User: My target is a beta-lactam-binding protein with a PASTA domain from Actinomycetospora, possibly just one domain of it. What site does my nanobody face?

Target: MSEDTATTSSRPAARVPELTGVPVSEAHDRALDAGLLAVPENAFHTAAGRAHVGRQDPEPGTSVETGSIVRIWISSD

Starting nanobody: QVQLVESGGGLVQAGGSLRLSCAASGFTSSKRAIYWYRQAPGKEREWVAAIVTDNGAAEYADSVKGRFTISRDNAKNTVYLQMNSLKPEDTAVYYCYVYVGGSYWGQGTQVTVSA

Folding the sequences together gives this model.
Amino acid sequence: MSEDTATTSSRPAARVPELTGVPVSEAHDRALDAGLLAVPENAFHTAAGRAHVGRQDPEPGTSVETGSIVRIWISSD
Amino acid sequence: QVQLVESGGGLVQAGGSLRLSCAASGFTSSKRAIYWYRQAPGKEREWVAAIVTDNGAAEYADSVKGRFTISRDNAKNTVYLQMNSLKPEDTAVYYCYVYVGGSYWGQGTQVTVSA
């Protein structure tokens, strides 16, 4: 049996948007519009305009609480 | 112009506490988040905590949950990181970070936790 993870959530649900393939600036905007926060796991990357999200966690469509974090990994290329 | 200034770092014994401050200016805090990151010697910078400026919702990295608390004072446009039960592995330079049309970092504040 998995851990007790479905306990006392009282916040409204939000859906994780598609951020993969999106420029970092747009990814932050999309997350905020969905009521979520994008958290750059490799935030030292500063190549504005050329950097995009290479991976995200949770996956798009996942139901989470409003205010939750979406982890993004920035890829240059 | 966006500026972030960290303060409150220092030397502390394991088990001790410190409170870091991040004074922010040059942007409207509405619909934004302010993040804490840290970088230990020889390691990549890693995320520690974040707070949503509008509603105060906070999230933490697993390694600090239950020990660190992020909070804000919107009147002062300042974010705090209360660090309790500090461990030597928390030793790092702590940076605040904001994304406002671009990435902005503070200069960092050193936290050293001795055994």

Expert: The site spans a target helix bearing Val24, Ser25, His28 and Leu32, a strand from Leu37 to Pro40, and nearby Ala43, Phe44, Gly67 and Ile69. Numbering is sequential along each chain, not by an antibody scheme. All structures and outcomes here are computed predictions, untested by experiment.

User: Would ordering Y35R give me a better binder than I have now?

Expert: No, a worse one is predicted. The binder's Tyr35, in CDR1, hydrogen-bonds to the backbone of target Ala38 and rests against Val39. With flexible, charged arginine there, no reliable pose emerges.

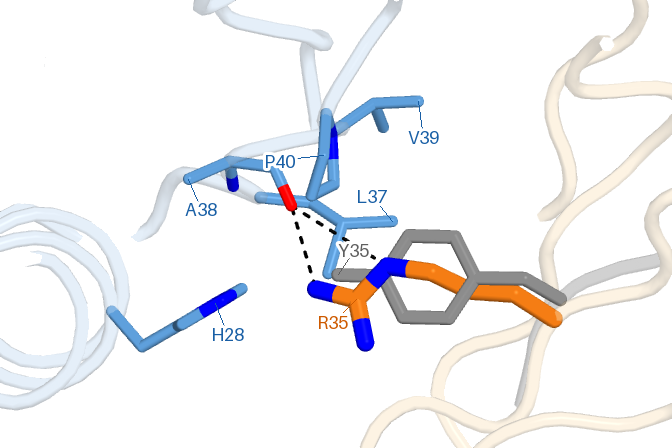
Y35R, with the old side chain gray, the new one orange, and target His28 and Leu37 to Pro40 blue. Throughout, dashed lines are the polar contacts of just the one model drawn; the discussion ignores those that don't recur across predictions.

User: Does Y35E improve affinity?

Expert: No, predicted affinity drops. Again the nanobody cannot be placed confidently. Both charges fail, which suggests that losing tyrosine's fit against the strand is the problem.

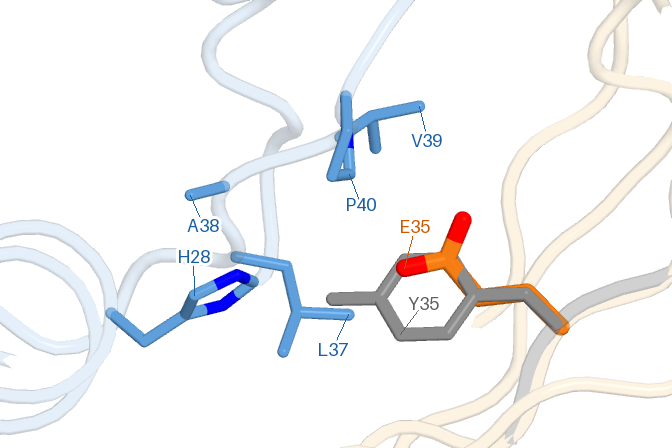
Y35E laid onto the earlier pose, beside target His28, Ala38 and Val39.

User: Tell me plainly whether Y35W helps or harms binding.

Expert: It harms predicted binding, and the pose is uncertain. An aromatic ring alone seems insufficient: tryptophan is bulkier and lacks tyrosine's hydroxyl.

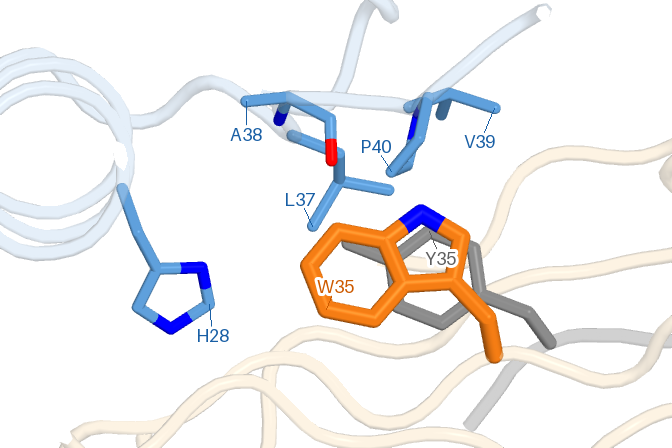
Y35W beside target His28, Ala38 and Val39.

User: Does the A57I design bind better or worse than the start?

Expert: Better, as modelled, so it becomes the reference, the best design so far, on which further mutations are made. Neither alanine nor isoleucine at this CDR2 position touches the target consistently here, so contacts don't explain the gain.

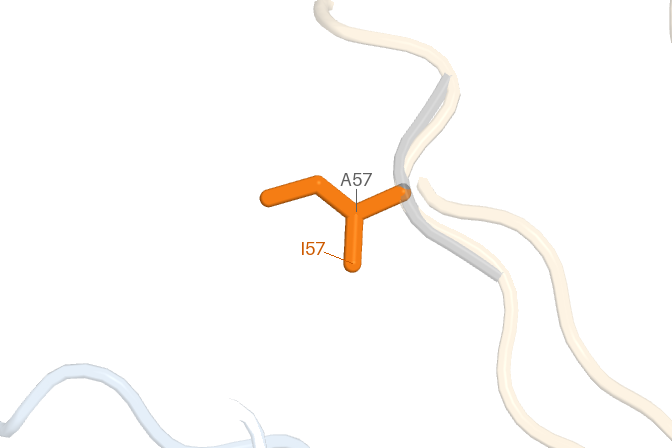
A57I, with the old binder laid onto the new pose.

User: Would adding Y99H give me a better binder?

Expert: Yes, a better one is predicted, and the mutation is kept. In the reference, CDR3's Tyr99 lies against target Val24 and Ser25. Histidine retains both, reaches His28 and hydrogen-bonds to Ser25. The smaller polar ring probably suits this partly polar helix face.

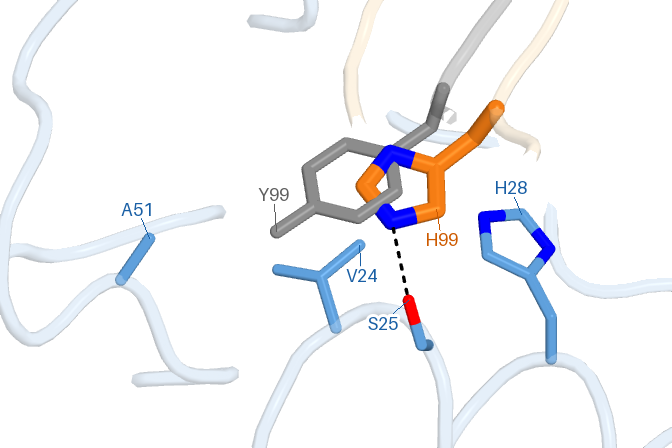
Y99H beside target Val24, Ser25 and His28.

User: Does Y97W improve affinity?

Expert: No, computed affinity drops. CDR3's Tyr97 touches target Ala43, whereas tryptophan meets Pro40 instead. The larger ring may fit less comfortably between helix and loop.

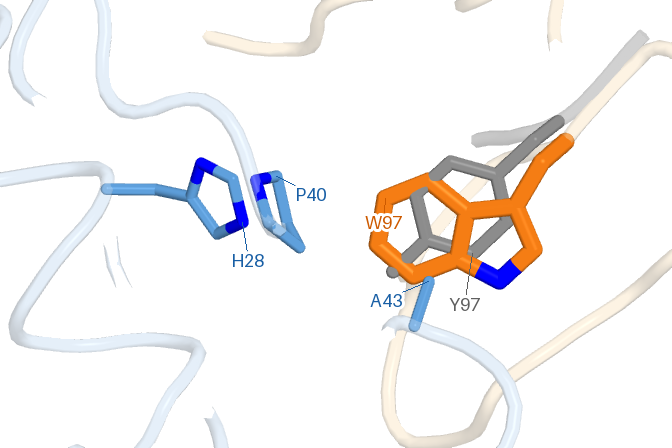
Y97W beside target His28, Pro40 and Ala43.

User: Does Y35A help or harm?

Expert: It harms predicted binding. The reference's Tyr35 contacts target His28, Val39 and Pro40 and bonds to the Ala38 backbone, while alanine only grazes Val39. The nanobody shifts, losing its His99 bond to target Ser25 and its Trp105 contact with target Phe44. Tyr35 therefore appears to position the wider interface.

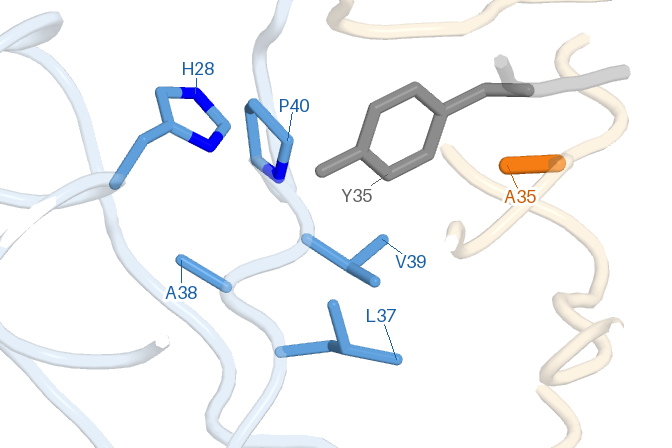
Y35A beside target His28, Ala38, Val39 and Pro40.

User: Does S103V bind better or worse than the reference?

Expert: Better; predicted binding improves, making this the new reference. CDR3's Ser103 has no lasting contact, but valine meets target Val24, a natural hydrophobic pairing, while binder His99 lets go of it. Binder Tyr97 also gains packing and a hydrogen bond with target His28, and binder Tyr37 settles against Pro40, so some benefit may be indirect.

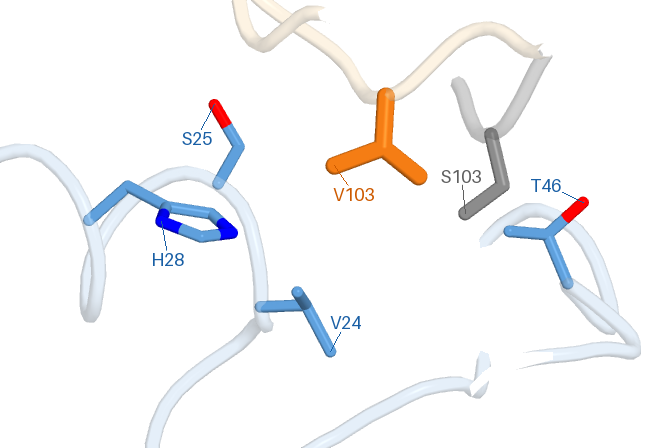
S103V beside target Val24, Ser25, His28 and Thr46.

User: Would ordering A33D/Y35W give me a better binder?

Expert: No, a far worse one is predicted, with no dependable pose. Binder Ala33 skims target Leu32 and Leu37, probably poor company for aspartate's charge. Binder Tyr35 now hydrogen-bonds to both target His28 and the Ala38 backbone. Y35W already hurts alone in the starting design, so aspartate's share is unclear.

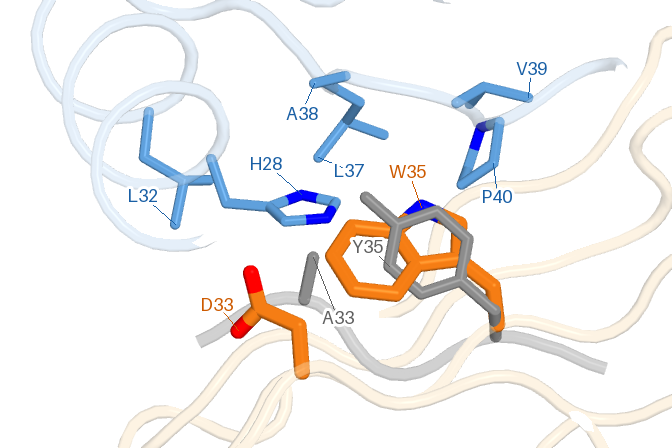
A33D/Y35W beside target His28, Leu32, Leu37 and Ala38.

User: Can you tell me whether Y97H improves affinity?

Expert: Predicted affinity drops sharply. Binder Tyr97 bonds to target His28 and lies against it and Pro40; histidine holds no stable contact, probably because it is too short. Binder Tyr37 also loses its packing against Pro40, though binder His99 regains target Val24.

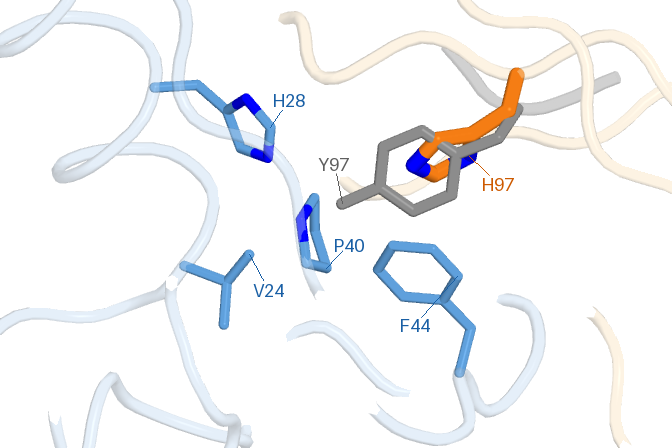
Y97H beside target Val24, His28, Pro40 and Phe44.

User: Tell me whether V52L/E59M helps or harms.

Expert: It harms modelled binding. In CDR2, Val52 sits against target Leu32, whereas leucine only brushes Leu32 and Leu37. Methionine keeps Glu59's contact with target Leu37 but trades Ile69 for Gly67. Binder Lys31 loses target Leu32 too. Looser hydrophobic packing may be responsible, but neither mutation can be singled out.

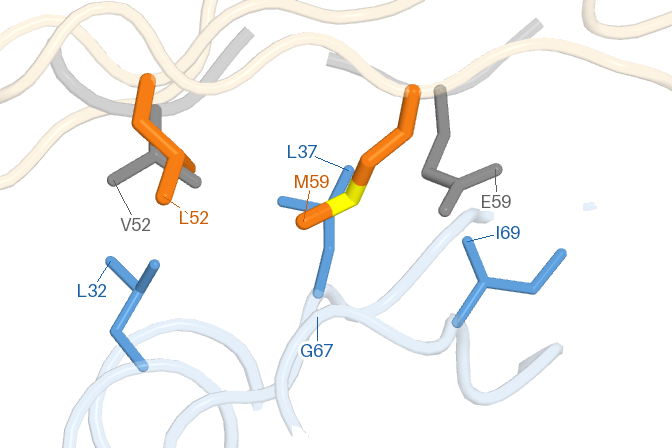
V52L/E59M beside target Leu32, Leu37, Gly67 and Ile69.

User: I'm deciding whether to order G102L. Does it bind better or worse?

Expert: Neither; it is predicted to be about the same, and the reference stands. The backbone of CDR3's Gly102 hydrogen-bonds to target Ser25. Leucine makes only glancing contact there, so its bulk seems to add nothing overall.

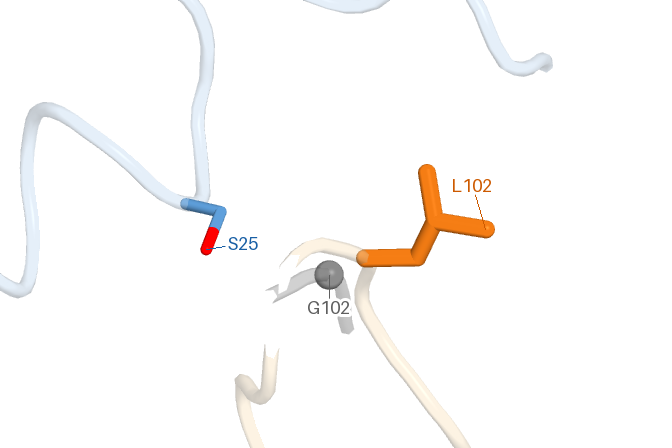
G102L beside target Ser25.

User: Would R32V/E59Q give me a better binder?

Expert: Yes, a better one is expected, and both mutations carry forward. CDR1 position 32 scarcely reaches target Leu32 as either arginine or valine. Binder Gln59 keeps glutamate's contacts with target Leu37 and Ile69 and adds a hydrogen bond to the Gly67 backbone, although binder Tyr37 loses its packing against Pro40. An amide can donate to a backbone carbonyl, which a carboxylate cannot. That plausibly helps, but R32V may contribute too.

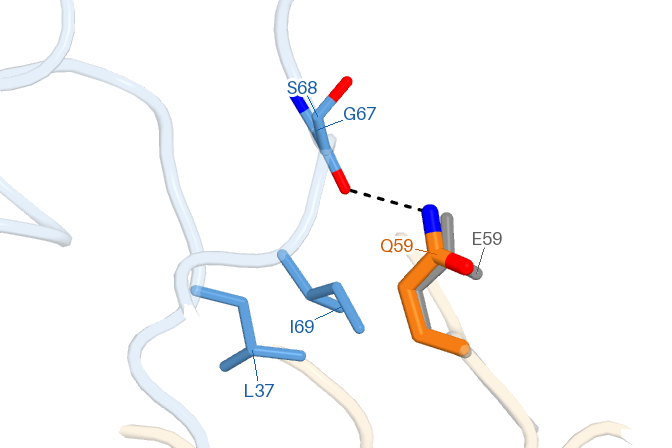
E59Q beside target Leu37, Gly67, Ser68 and Ile69.

User: Does I57L improve affinity?

Expert: No, predicted affinity is steady, so isoleucine stays. Binder Ile57 by now rests on target Gly67, and leucine does likewise. Binder Ala50 loses contact with target Leu37, apparently at little cost.

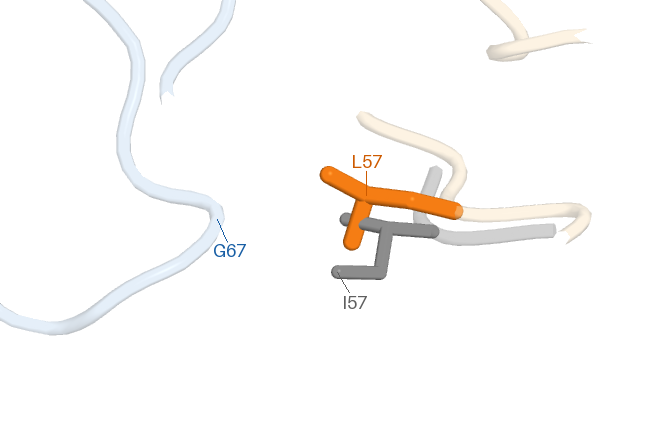
I57L beside target Gly67.

User: Does Q59I help or harm?

Expert: It harms predicted binding greatly. Isoleucine still meets target Leu37 and Ile69 but cannot make glutamine's bond to Gly67. Binder Tyr35, Arg45 and Ala50 also lose packing against target Ala38, Phe44 and Leu37, respectively. This position seems to need a polar tip as well as hydrophobic contact.

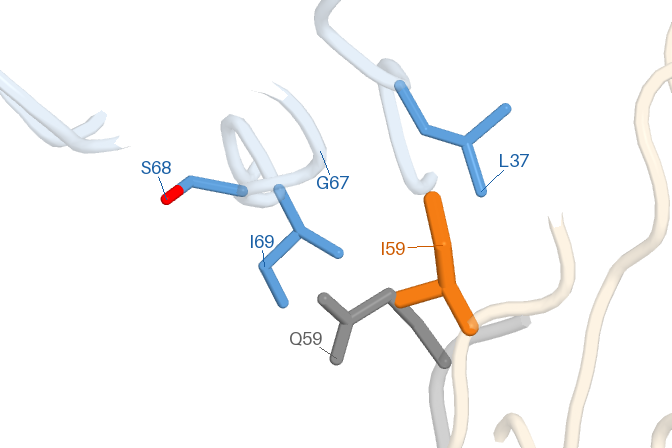
Q59I beside target Leu37, Gly67, Ser68 and Ile69.

User: Does the V52S design bind better or worse than the reference?

Expert: Worse; computed binding drops. Serine gives up valine's contact with target Leu32 and hardly reaches Leu37, which binder Tyr35 and Ala50 also lose. A small polar side chain probably covers these leucines poorly.

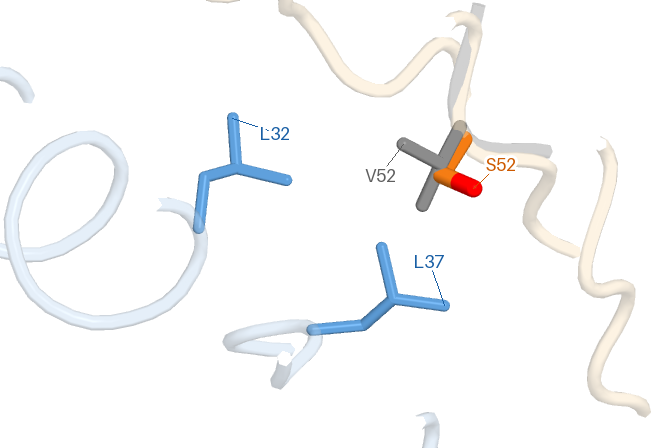
V52S beside target Leu32 and Leu37.

User: Would ordering V103N give me a better binder?

Expert: No, a worse one is predicted. Asparagine swaps valine's contact with target Val24 for a hydrogen bond to Thr46. Binder Tyr97 leaves target His28 for Ala43, while binder Tyr35 and His99 pick up target Pro40 and Val24. These gains apparently cannot replace the arrangement that valine supports.

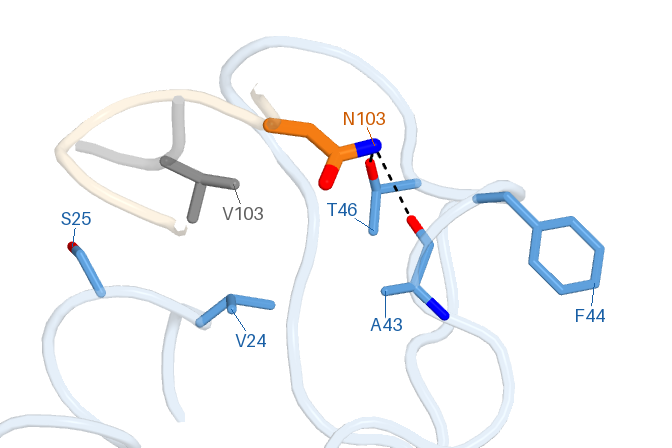
V103N beside target Val24, Ala43 and Thr46.

User: Does V52I/Y97D improve affinity?

Expert: No, predicted affinity falls steeply. Binder Ile52 keeps target Leu32 and adds Leu37, but Asp97 loses tyrosine's hold on target His28 and finds no stable partner. The nanobody moves: its Tyr35 leaves target Leu37 and Val39, and its Tyr37 loses a hydrogen bond to the Pro40 backbone. New contacts form, from binder Glu44 to target Ala43 and from binder Ile57 to target Arg11 and Thr66. Other replacements of Tyr97 make Y97D the likelier cause, though it is not tested alone.

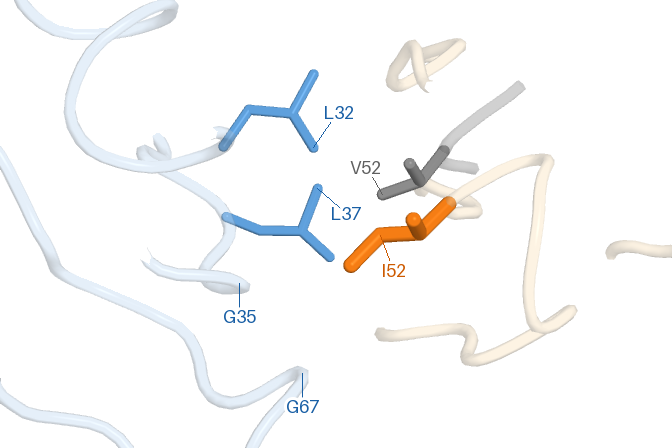
V52I beside target Leu32, Gly35, Leu37 and Gly67.

User: Which design is best overall?

Expert: The one carrying R32V/A57I/E59Q/Y99H/S103V. It is predicted to bind far better than the start, with a confidently modelled interface.

Final nanobody: QVQLVESGGGLVQAGGSLRLSCAASGFTSSKVAIYWYRQAPGKEREWVAAIVTDNGIAQYADSVKGRFTISRDNAKNTVYLQMNSLKPEDTAVYYCYVHVGGVYWGQGTQVTVSA

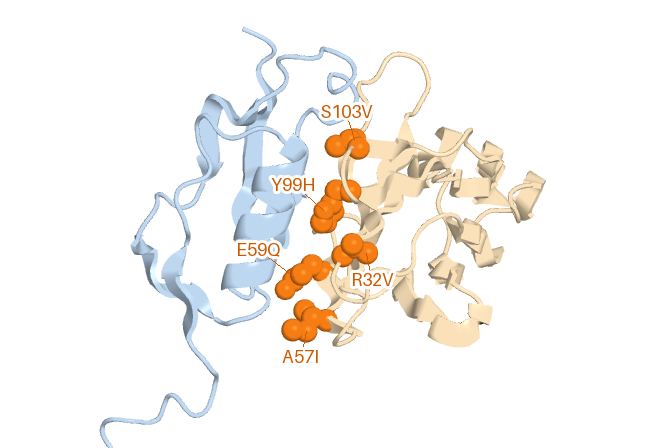
The whole final complex, target pale blue and binder pale orange, with side chains that differ from the start as orange spheres.

User: What does this target want from a binder?

Expert: The predictions favor two central tyrosines, binder Tyr35 and Tyr97, both hydrogen-bonded to target His28, with Tyr35 also bonded to the Ala38 backbone. Around them they favor compact hydrophobic side chains: valine at 52 against target Leu32, and valine at 103 against target Val24. Glutamine suits position 59, lying along target Leu37 and Ile69 while bonding to the Gly67 backbone. Histidine is preferred to tyrosine at 99, beside the helix, and isoleucine or leucine serves at 57.

The framework contributes too, although no mutation tests it: binder Tyr37 bonds to the target's Pro40 backbone, Trp47 covers target Val39 and Ile69, and binder Arg45 and Trp105 meet target Phe44.

The predictions argue against replacing either central tyrosine, even with another aromatic residue, against putting small polar side chains at 52 or 103, and against trading the amide at 59 for a purely hydrophobic side chain.